How can a nanobody grip a surface that mixes exposed hydrocarbon with charged side chains and polar loops? Covering the hydrocarbon releases water, but each polar group buried alongside it needs a new partner. This site on a DUF448 domain-containing protein from a Clostridiales bacterium posed that problem. All structures and binding effects here came from computation, not measurement.

Target: MKSNKQPTRTCIACKQQNDKKNLLRIVKTEDGAVLDKTGKSNGRGAYICNDIKCIEKCIKSKALNRAFSTNIQPNVYEKLKEDFLAGNNQ

Starting nanobody: QVQLVESGGGLAQAGGSLRLSCAASGRIPSNYIMAWFRQPPGKEREFVAAGVWSDDSTYYADSVKGRFTISRDNAKNTVYLQMNSLKPEDTAVYYCAAFISGPYTPRYTERYWGQGTQVTVSS

Co-folded model of the target and the binder:
């Protein structure tokens, strides 16, 4: 039996492991953080469920501040929520 | 497969109100988000409001909070956007959308879009 595990990552919001296909990647940028729409973005990444409840938990708990070891401004979090709802990561 | 049809657009004066409707064909699964987007002239499409079909959770863009209300009528398979205190910057084509959200939802899940309805707000 060959072990071909699906890639898994931990959601920064709910802390559950999930298949990478079910996760959105957020990439640290010089000015903050963005959803990785291309899959080609270099830099430090964090993963979050494709779930509005996880997006909101991330905002409330400021999970990106810990993931990127820096202060992420509130307007960056709100833009991430808007981009998630708009589907710009798809 | 869900098909969405928007209606209720038109002309309004600043300070006025309009109510948009989005009728869905077929049943909307409980894990769907129903949302309104708008595309102002010369700008990218932007999020306006969303509601989770299965509960009372709602979400609004900061620019419309306190003025717009999303609601639904399950019997009519219809989502509404009540737009009060309209401003000229609310002028846009408004789109209804439906998509799945959840912990086991692949990130490239299909989204359904309506054809849009024009809202024009004059001063």

Numbering is sequential along each chain, not by an antibody scheme. Every step modified the best design so far and was judged against it. Residues are the binder's unless assigned to the target.

The first step, Val52Leu + Tyr104Asn + Tyr108His, was computed to be favorable and was kept. In CDR2, the longer Leu52 reached target Ile52. In CDR3, two marginally engaged tyrosines gave way to Asn104, which hydrogen-bonded to target Asn18, and His108, which rested against target Gln90. These gains apparently outweighed the backbone hydrogen bonds lost at Pro103 and Thr105.

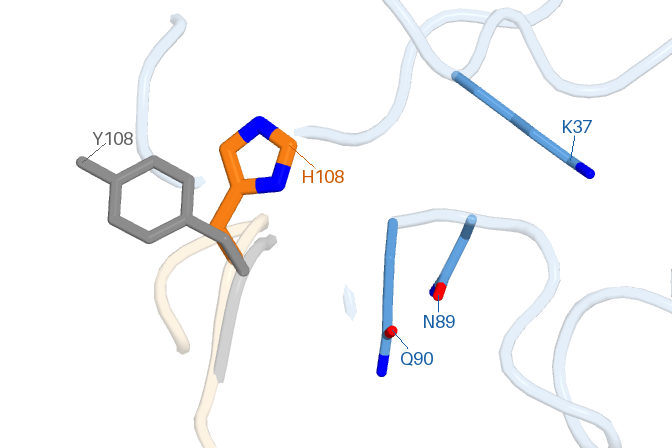
Tyr108His near target Lys37, Asn89 and Gln90, with the old side chain gray, the new orange and the target blue. Dashes in these pictures mark polar contacts in a single prediction; the discussion ignores those that don't recur across predictions.

Pro103Tyr + His108Tyr + Arg111Tyr underperformed in silico. Although Tyr103 found new contacts around target Gln17, position 108 left target Gln90. Tyr111 lay against target Gly87 without arginine's hydrogen bonds to the backbone of target Phe84 and Leu85, a plausible cost.

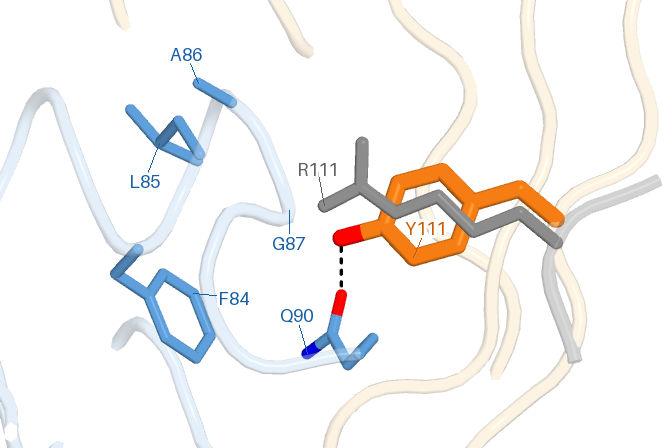
Arg111Tyr beside target Phe84 through Gly87.

The predicted effect of Ser54Gly + Phe99Trp + Thr105Val was positive, and all three were carried forward. Gly54 remained off the target, Trp99 only grazed target Leu85, and Val105 touched target Asn50 as threonine had. Arg107 gained a hydrogen bond to the backbone of target Lys20, but the contacts otherwise explained little.

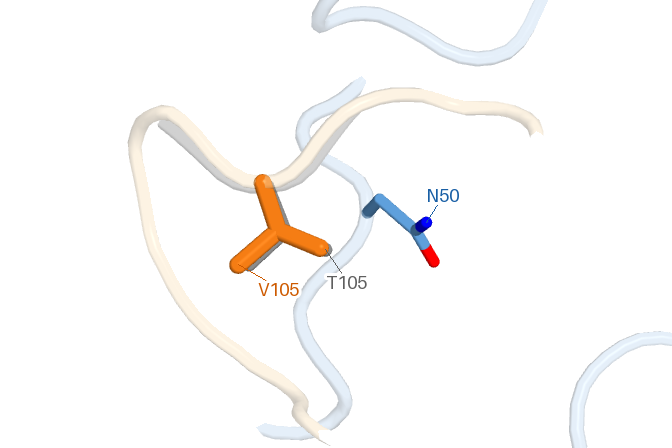
Thr105Val beside target Asn50.

Ile33Leu + Asp55Gly + Thr109Ser made essentially no predicted difference and was not kept. Leu33, in CDR1, still covered target Ile52, and position 109 stayed peripheral. Asp55's salt bridge to target Lys53 vanished, suggesting that it was worth little, as is common for ion pairs exposed to water.

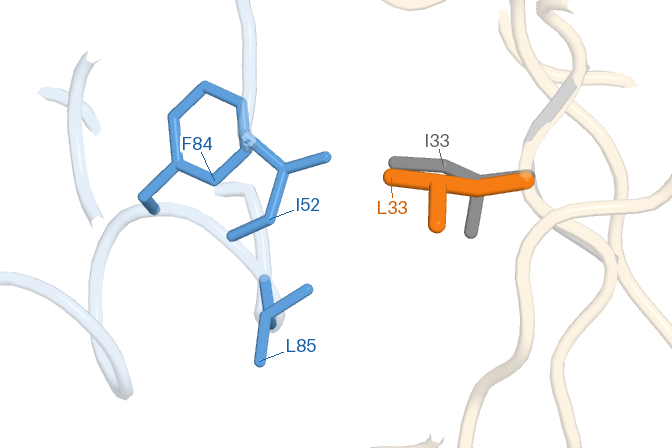
Ile33Leu near target Ile52, Phe84 and Leu85.

Ala50Met + Val105His + Arg107Ile was predicted to destabilize the complex severely. No reliable binding arrangement emerged. Larger side chains at 50 and 105 may have crowded target Leu85 and Asn50, respectively, but blame could not be assigned.

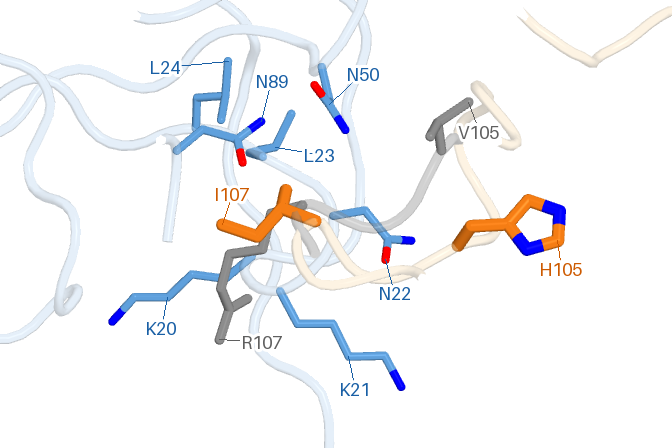
Arg107Ile and Val105His near target Lys20 through Leu24 and Asn50.

Ile33Trp + Pro106Gln + Arg111Gln was expected to hurt badly, and the model could not place the nanobody with confidence. The step put a bulky ring near target Ile52, loosened the backbone that bonded to target Asn50, and shortened the hydrogen-bond donor at 111. Any of these could have mattered.

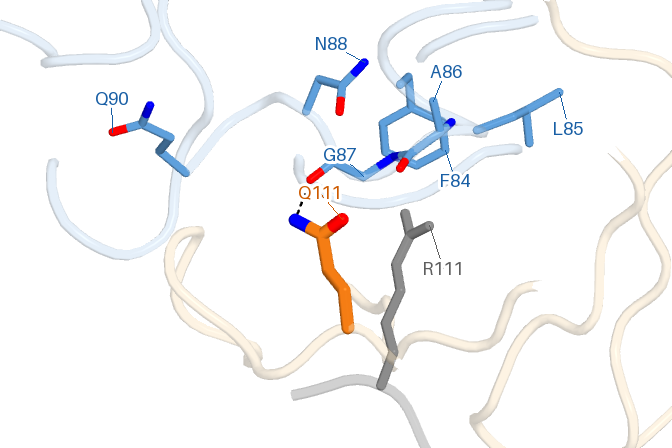
Arg111Gln beside target Phe84 through Asn88.

For Ser101Arg + Pro106Leu, the predicted effect was negative. Arg101 traded serine's hydrogen bond to the backbone of target Ile52 for a salt bridge with target Asp51, while Leu106 retained its backbone bond to target Asn50. Neighboring Asn104, Val105 and Arg107 all lost contacts, as if the loop had shifted to accommodate the added bulk.

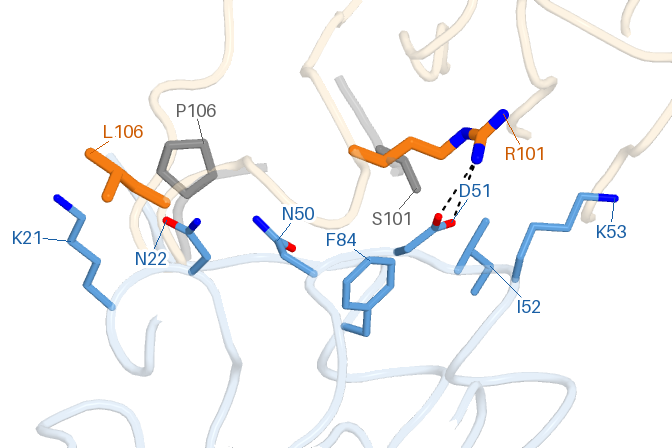
Ser101Arg and Pro106Leu near target Lys21, Asn50, Asp51 and Ile52.

Leu52Ile + Tyr59Leu + Val105Leu was computed to be strongly unfavorable. Position 52 kept its partners, but Leu59, in CDR2, exchanged target Glu56 for Lys81, and Leu105 left target Asn50. Arg107 also lost its backbone bonds to target Lys20 and Lys21. Substitutions that preserved hydrophobicity thus seemed to disturb the fit through shape.

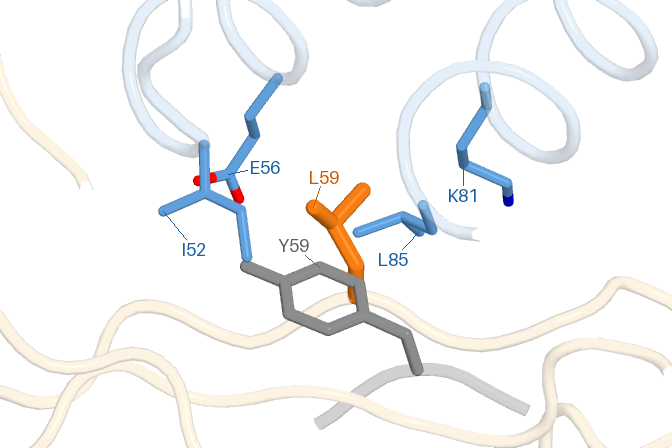
Tyr59Leu among target Ile52, Glu56, Lys81 and Leu85.

Ile100Glu + Thr109Asn outperformed the best design so far in silico and replaced it. Threonine had only skimmed target Asn50, whereas Asn109 hydrogen-bonded to it, using an amide that can both donate and accept. This was the visible gain, although Glu100, which made no lasting target contact, could have helped indirectly.

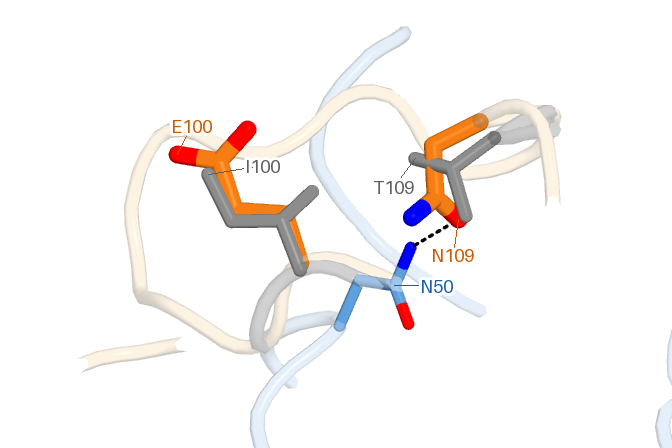
Thr109Asn and Ile100Glu, shown with target Asn50.

A large negative effect was predicted for Tyr59Val + Pro103Val. Tyrosine had spanned target Ile52, Glu56 and Leu85; the shorter valine reached only target Lys81 and Leu85. Val103 kept its backbone bond to target Asn18 and added packing against target Cys49, but Ile33, Val105 and Asn109 lost their holds.

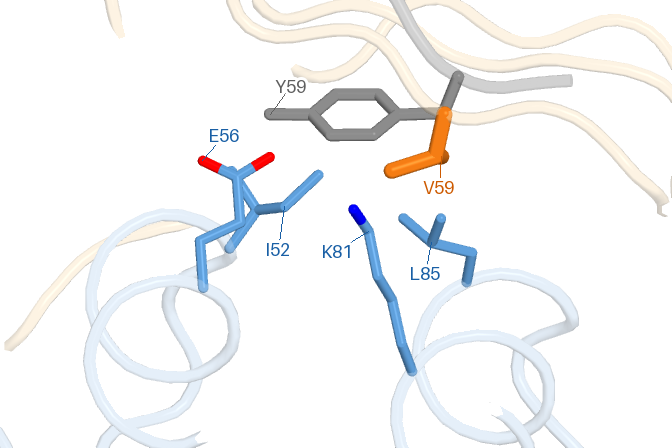
Tyr59Val among target Ile52, Glu56, Lys81 and Leu85.

Tyr59Lys + Pro103Tyr underperformed by a wide margin in silico, yielding no dependable complex. Tyr103 had been accommodated in an earlier model, so suspicion fell more on replacing the ring at 59 with a flexible, charged chain beside hydrophobic target residues.

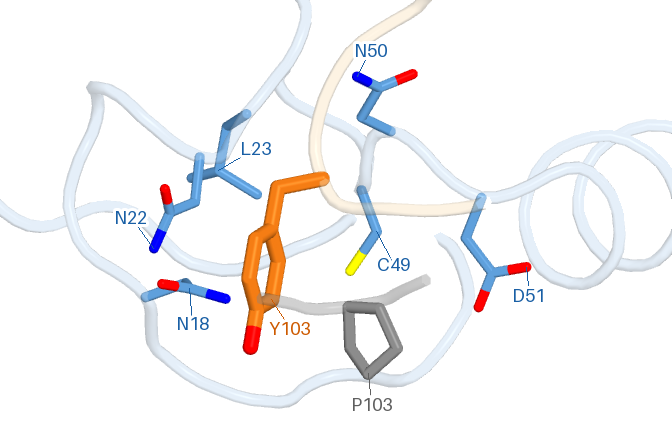
Pro103Tyr laid onto the earlier design's pose, near target Asn18, Cys49 and Asn50.

Ser57Ile + Asn109Phe + Arg111Lys was expected to hurt considerably. Position 57 stayed out of contact, and Phe109 pressed against target Asn50 but could not hydrogen-bond to it. Lys111 bonded to the backbone of target Asn88 instead of target Phe84, Leu85 and Ala86. Positive charge alone apparently did not replace arginine's broad array of donors.

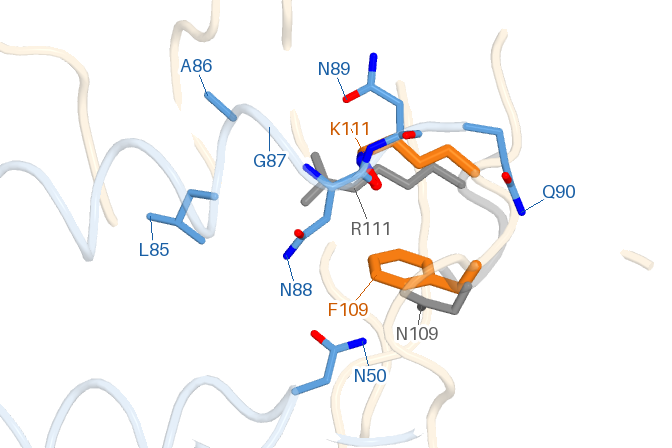
Arg111Lys and Asn109Phe near target Asn50 and Leu85 through Gln90.

Leu52Phe + Ser57Asn + Ser101Arg was computed to be highly unfavorable, with no trustworthy placement. Leu52 and Ser101 had both touched target Ile52, and Ser101 had also hydrogen-bonded to target Asp51. Enlarging both may have overfilled that region.

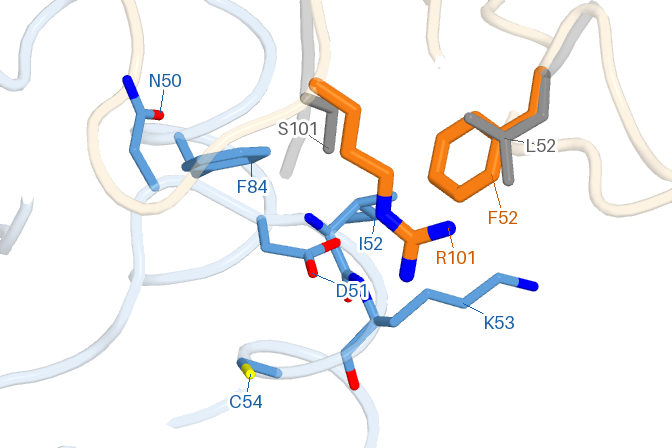
Ser101Arg and Leu52Phe laid onto the earlier design's pose, near target Asn50 through Cys54.

Ser101Ala + Pro106Gly was predicted to destabilize the complex greatly. Without a hydroxyl, Ala101 lost the hydrogen bonds to target Asp51 and Ile52. Gly106 still bonded to target Asn50, yet Val105 and Arg107 shed contacts, perhaps because glycine lacks proline's stiffening ring.

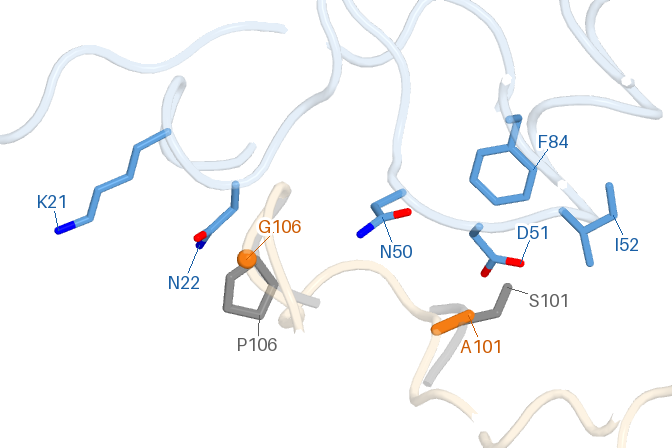
Ser101Ala and Pro106Gly near target Lys21, Asn50, Asp51 and Ile52.

Pro103Gln + Arg107Ile was roughly neutral in silico and was not adopted. The backbone bonds to target Asn18 and Lys21 survived. Gln103 added contact with target Cys49, while Ile107 gave up the bond to target Lys20 but packed along target Lys21 through Leu24. Packing may therefore substitute for arginine's polar contribution here.

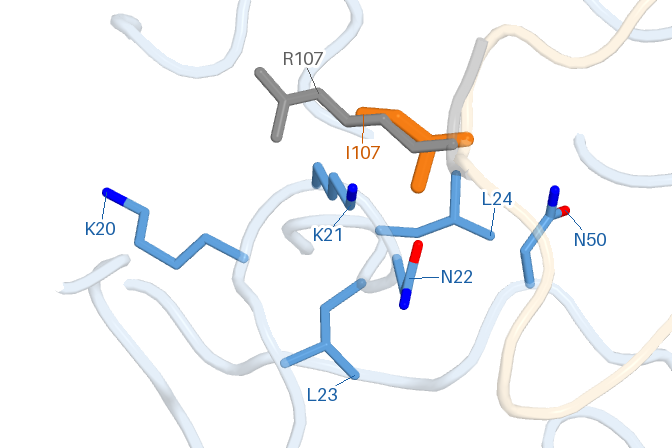
Arg107Ile along target Lys20 through Leu24.

The predicted effect of Ile33Phe + Arg111Pro was strongly negative. Phe33 extended its reach from target Ile52 to Phe84 and Leu85, but Pro111, which has no hydrogen-bond donor, let go of the target entirely. Trp99, Arg107 and Asn109 lost contacts too, so the extra hydrophobic coverage appeared insufficient.

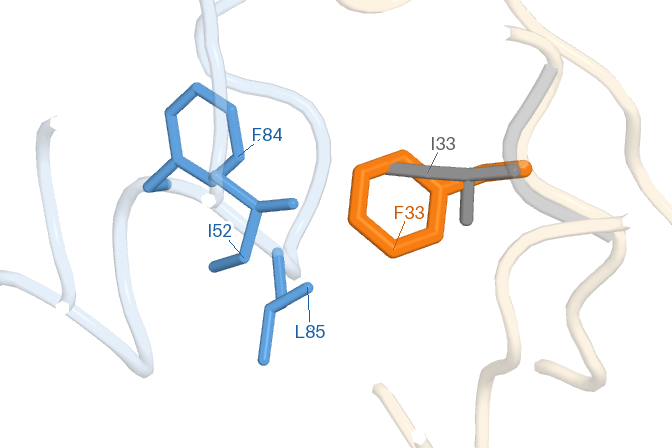
Ile33Phe near target Ile52, Phe84 and Leu85.

Tyr59Phe + Arg107Met was expected to hurt. Phe59 held target Ile52 and Glu56 but lost Leu85. Met107 retained only the backbone bond to target Lys21, supplying neither arginine's bond to target Lys20 nor the packing that isoleucine had offered. Either loss could account for the decline.

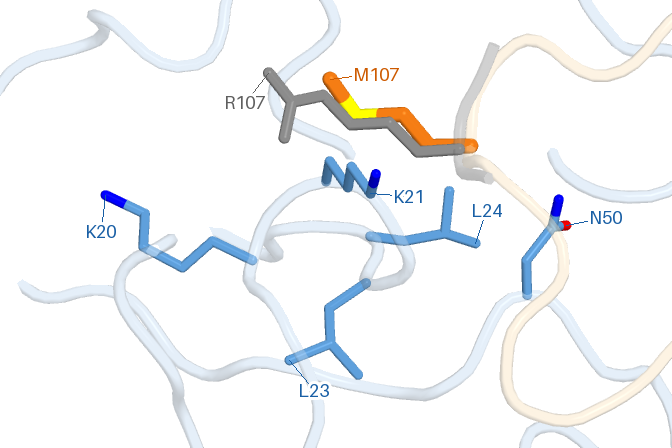
Arg107Met near target Lys20, Lys21, Leu23 and Leu24.

Leu52Asn + Ser57Asn + Gly102Met underperformed heavily in silico and gave no credible binding geometry. Asn52 put a polar group where leucine had covered target Ile52. Gly102 had paired backbone to backbone with target Asn50, a close approach that may leave no room for a side chain.

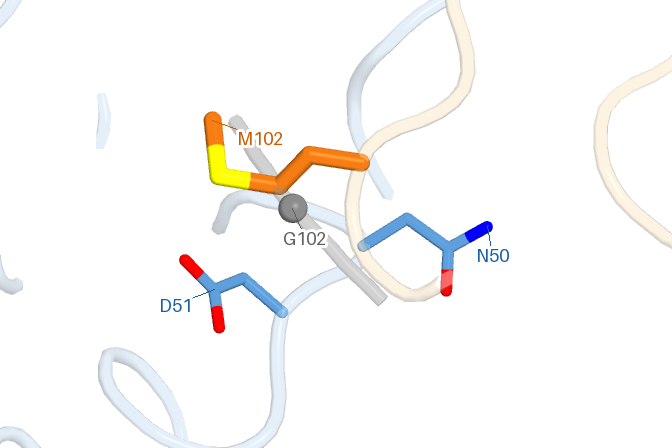
Gly102Met laid onto the earlier design's pose, beside target Asn50 and Asp51.

Tyr59Val + Gly102Leu was computed to be very unfavorable, again leaving the arrangement uncertain. Crowding at 102 was plausible, but Val59 had already appeared in a poorly performing design, so glycine's importance remained an inference.

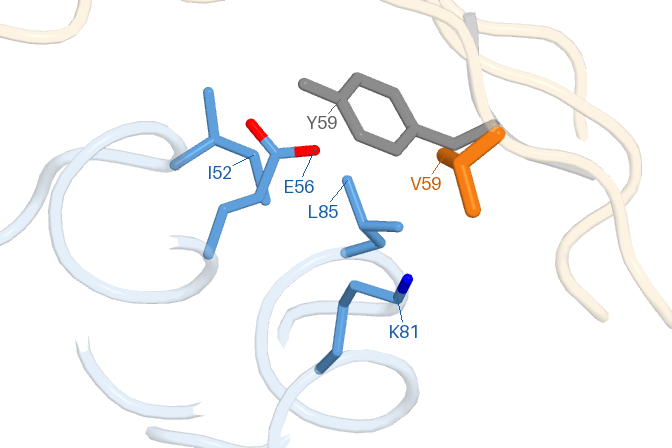
Tyr59Val laid onto the earlier design's pose, among target Ile52, Glu56, Lys81 and Leu85.

The best design overall carried Val52Leu + Ser54Gly + Phe99Trp + Ile100Glu + Tyr104Asn + Thr105Val + Tyr108His + Thr109Asn. It far outperformed the start in silico, with a confidently modelled interface.

Final nanobody: QVQLVESGGGLAQAGGSLRLSCAASGRIPSNYIMAWFRQPPGKEREFVAAGLWGDDSTYYADSVKGRFTISRDNAKNTVYLQMNSLKPEDTAVYYCAAWESGPNVPRHNERYWGQGTQVTVSS

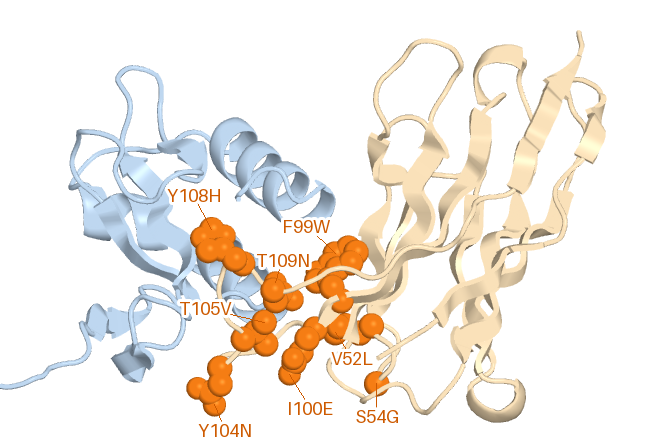
The final complex, with the target pale blue, the binder pale orange and side chains that differ from the start as orange spheres.

Since substitutions always came in groups, individual preferences remained tentative. Over target Ile52, Leu85 and Ala86, the predictions favored well-fitted hydrophobic cover: medium aliphatic side chains at 33 and 52, tyrosine at 59, and aromatic support from Trp99 and the framework's Phe37 and Phe47. Along target Asn18, Asn50 and Asp51, they favored compact hydrogen-bonding side chains, namely Ser101, Asn104 and Asn109, on a loop shaped by Gly102, Val105 and Pro106. They also favored Arg111 donating to the backbone at the end of the target's Phe84 to Ala86 helix segment. Position 107 did best with a backbone bond to target Lys21 plus packing, from arginine or isoleucine.

The predictions argued against replacing Tyr59 or Arg111, adding bulk at 101, 102 or 105, loosening the loop at 106, or trading its hydrogen bonds for more hydrophobic surface or charge.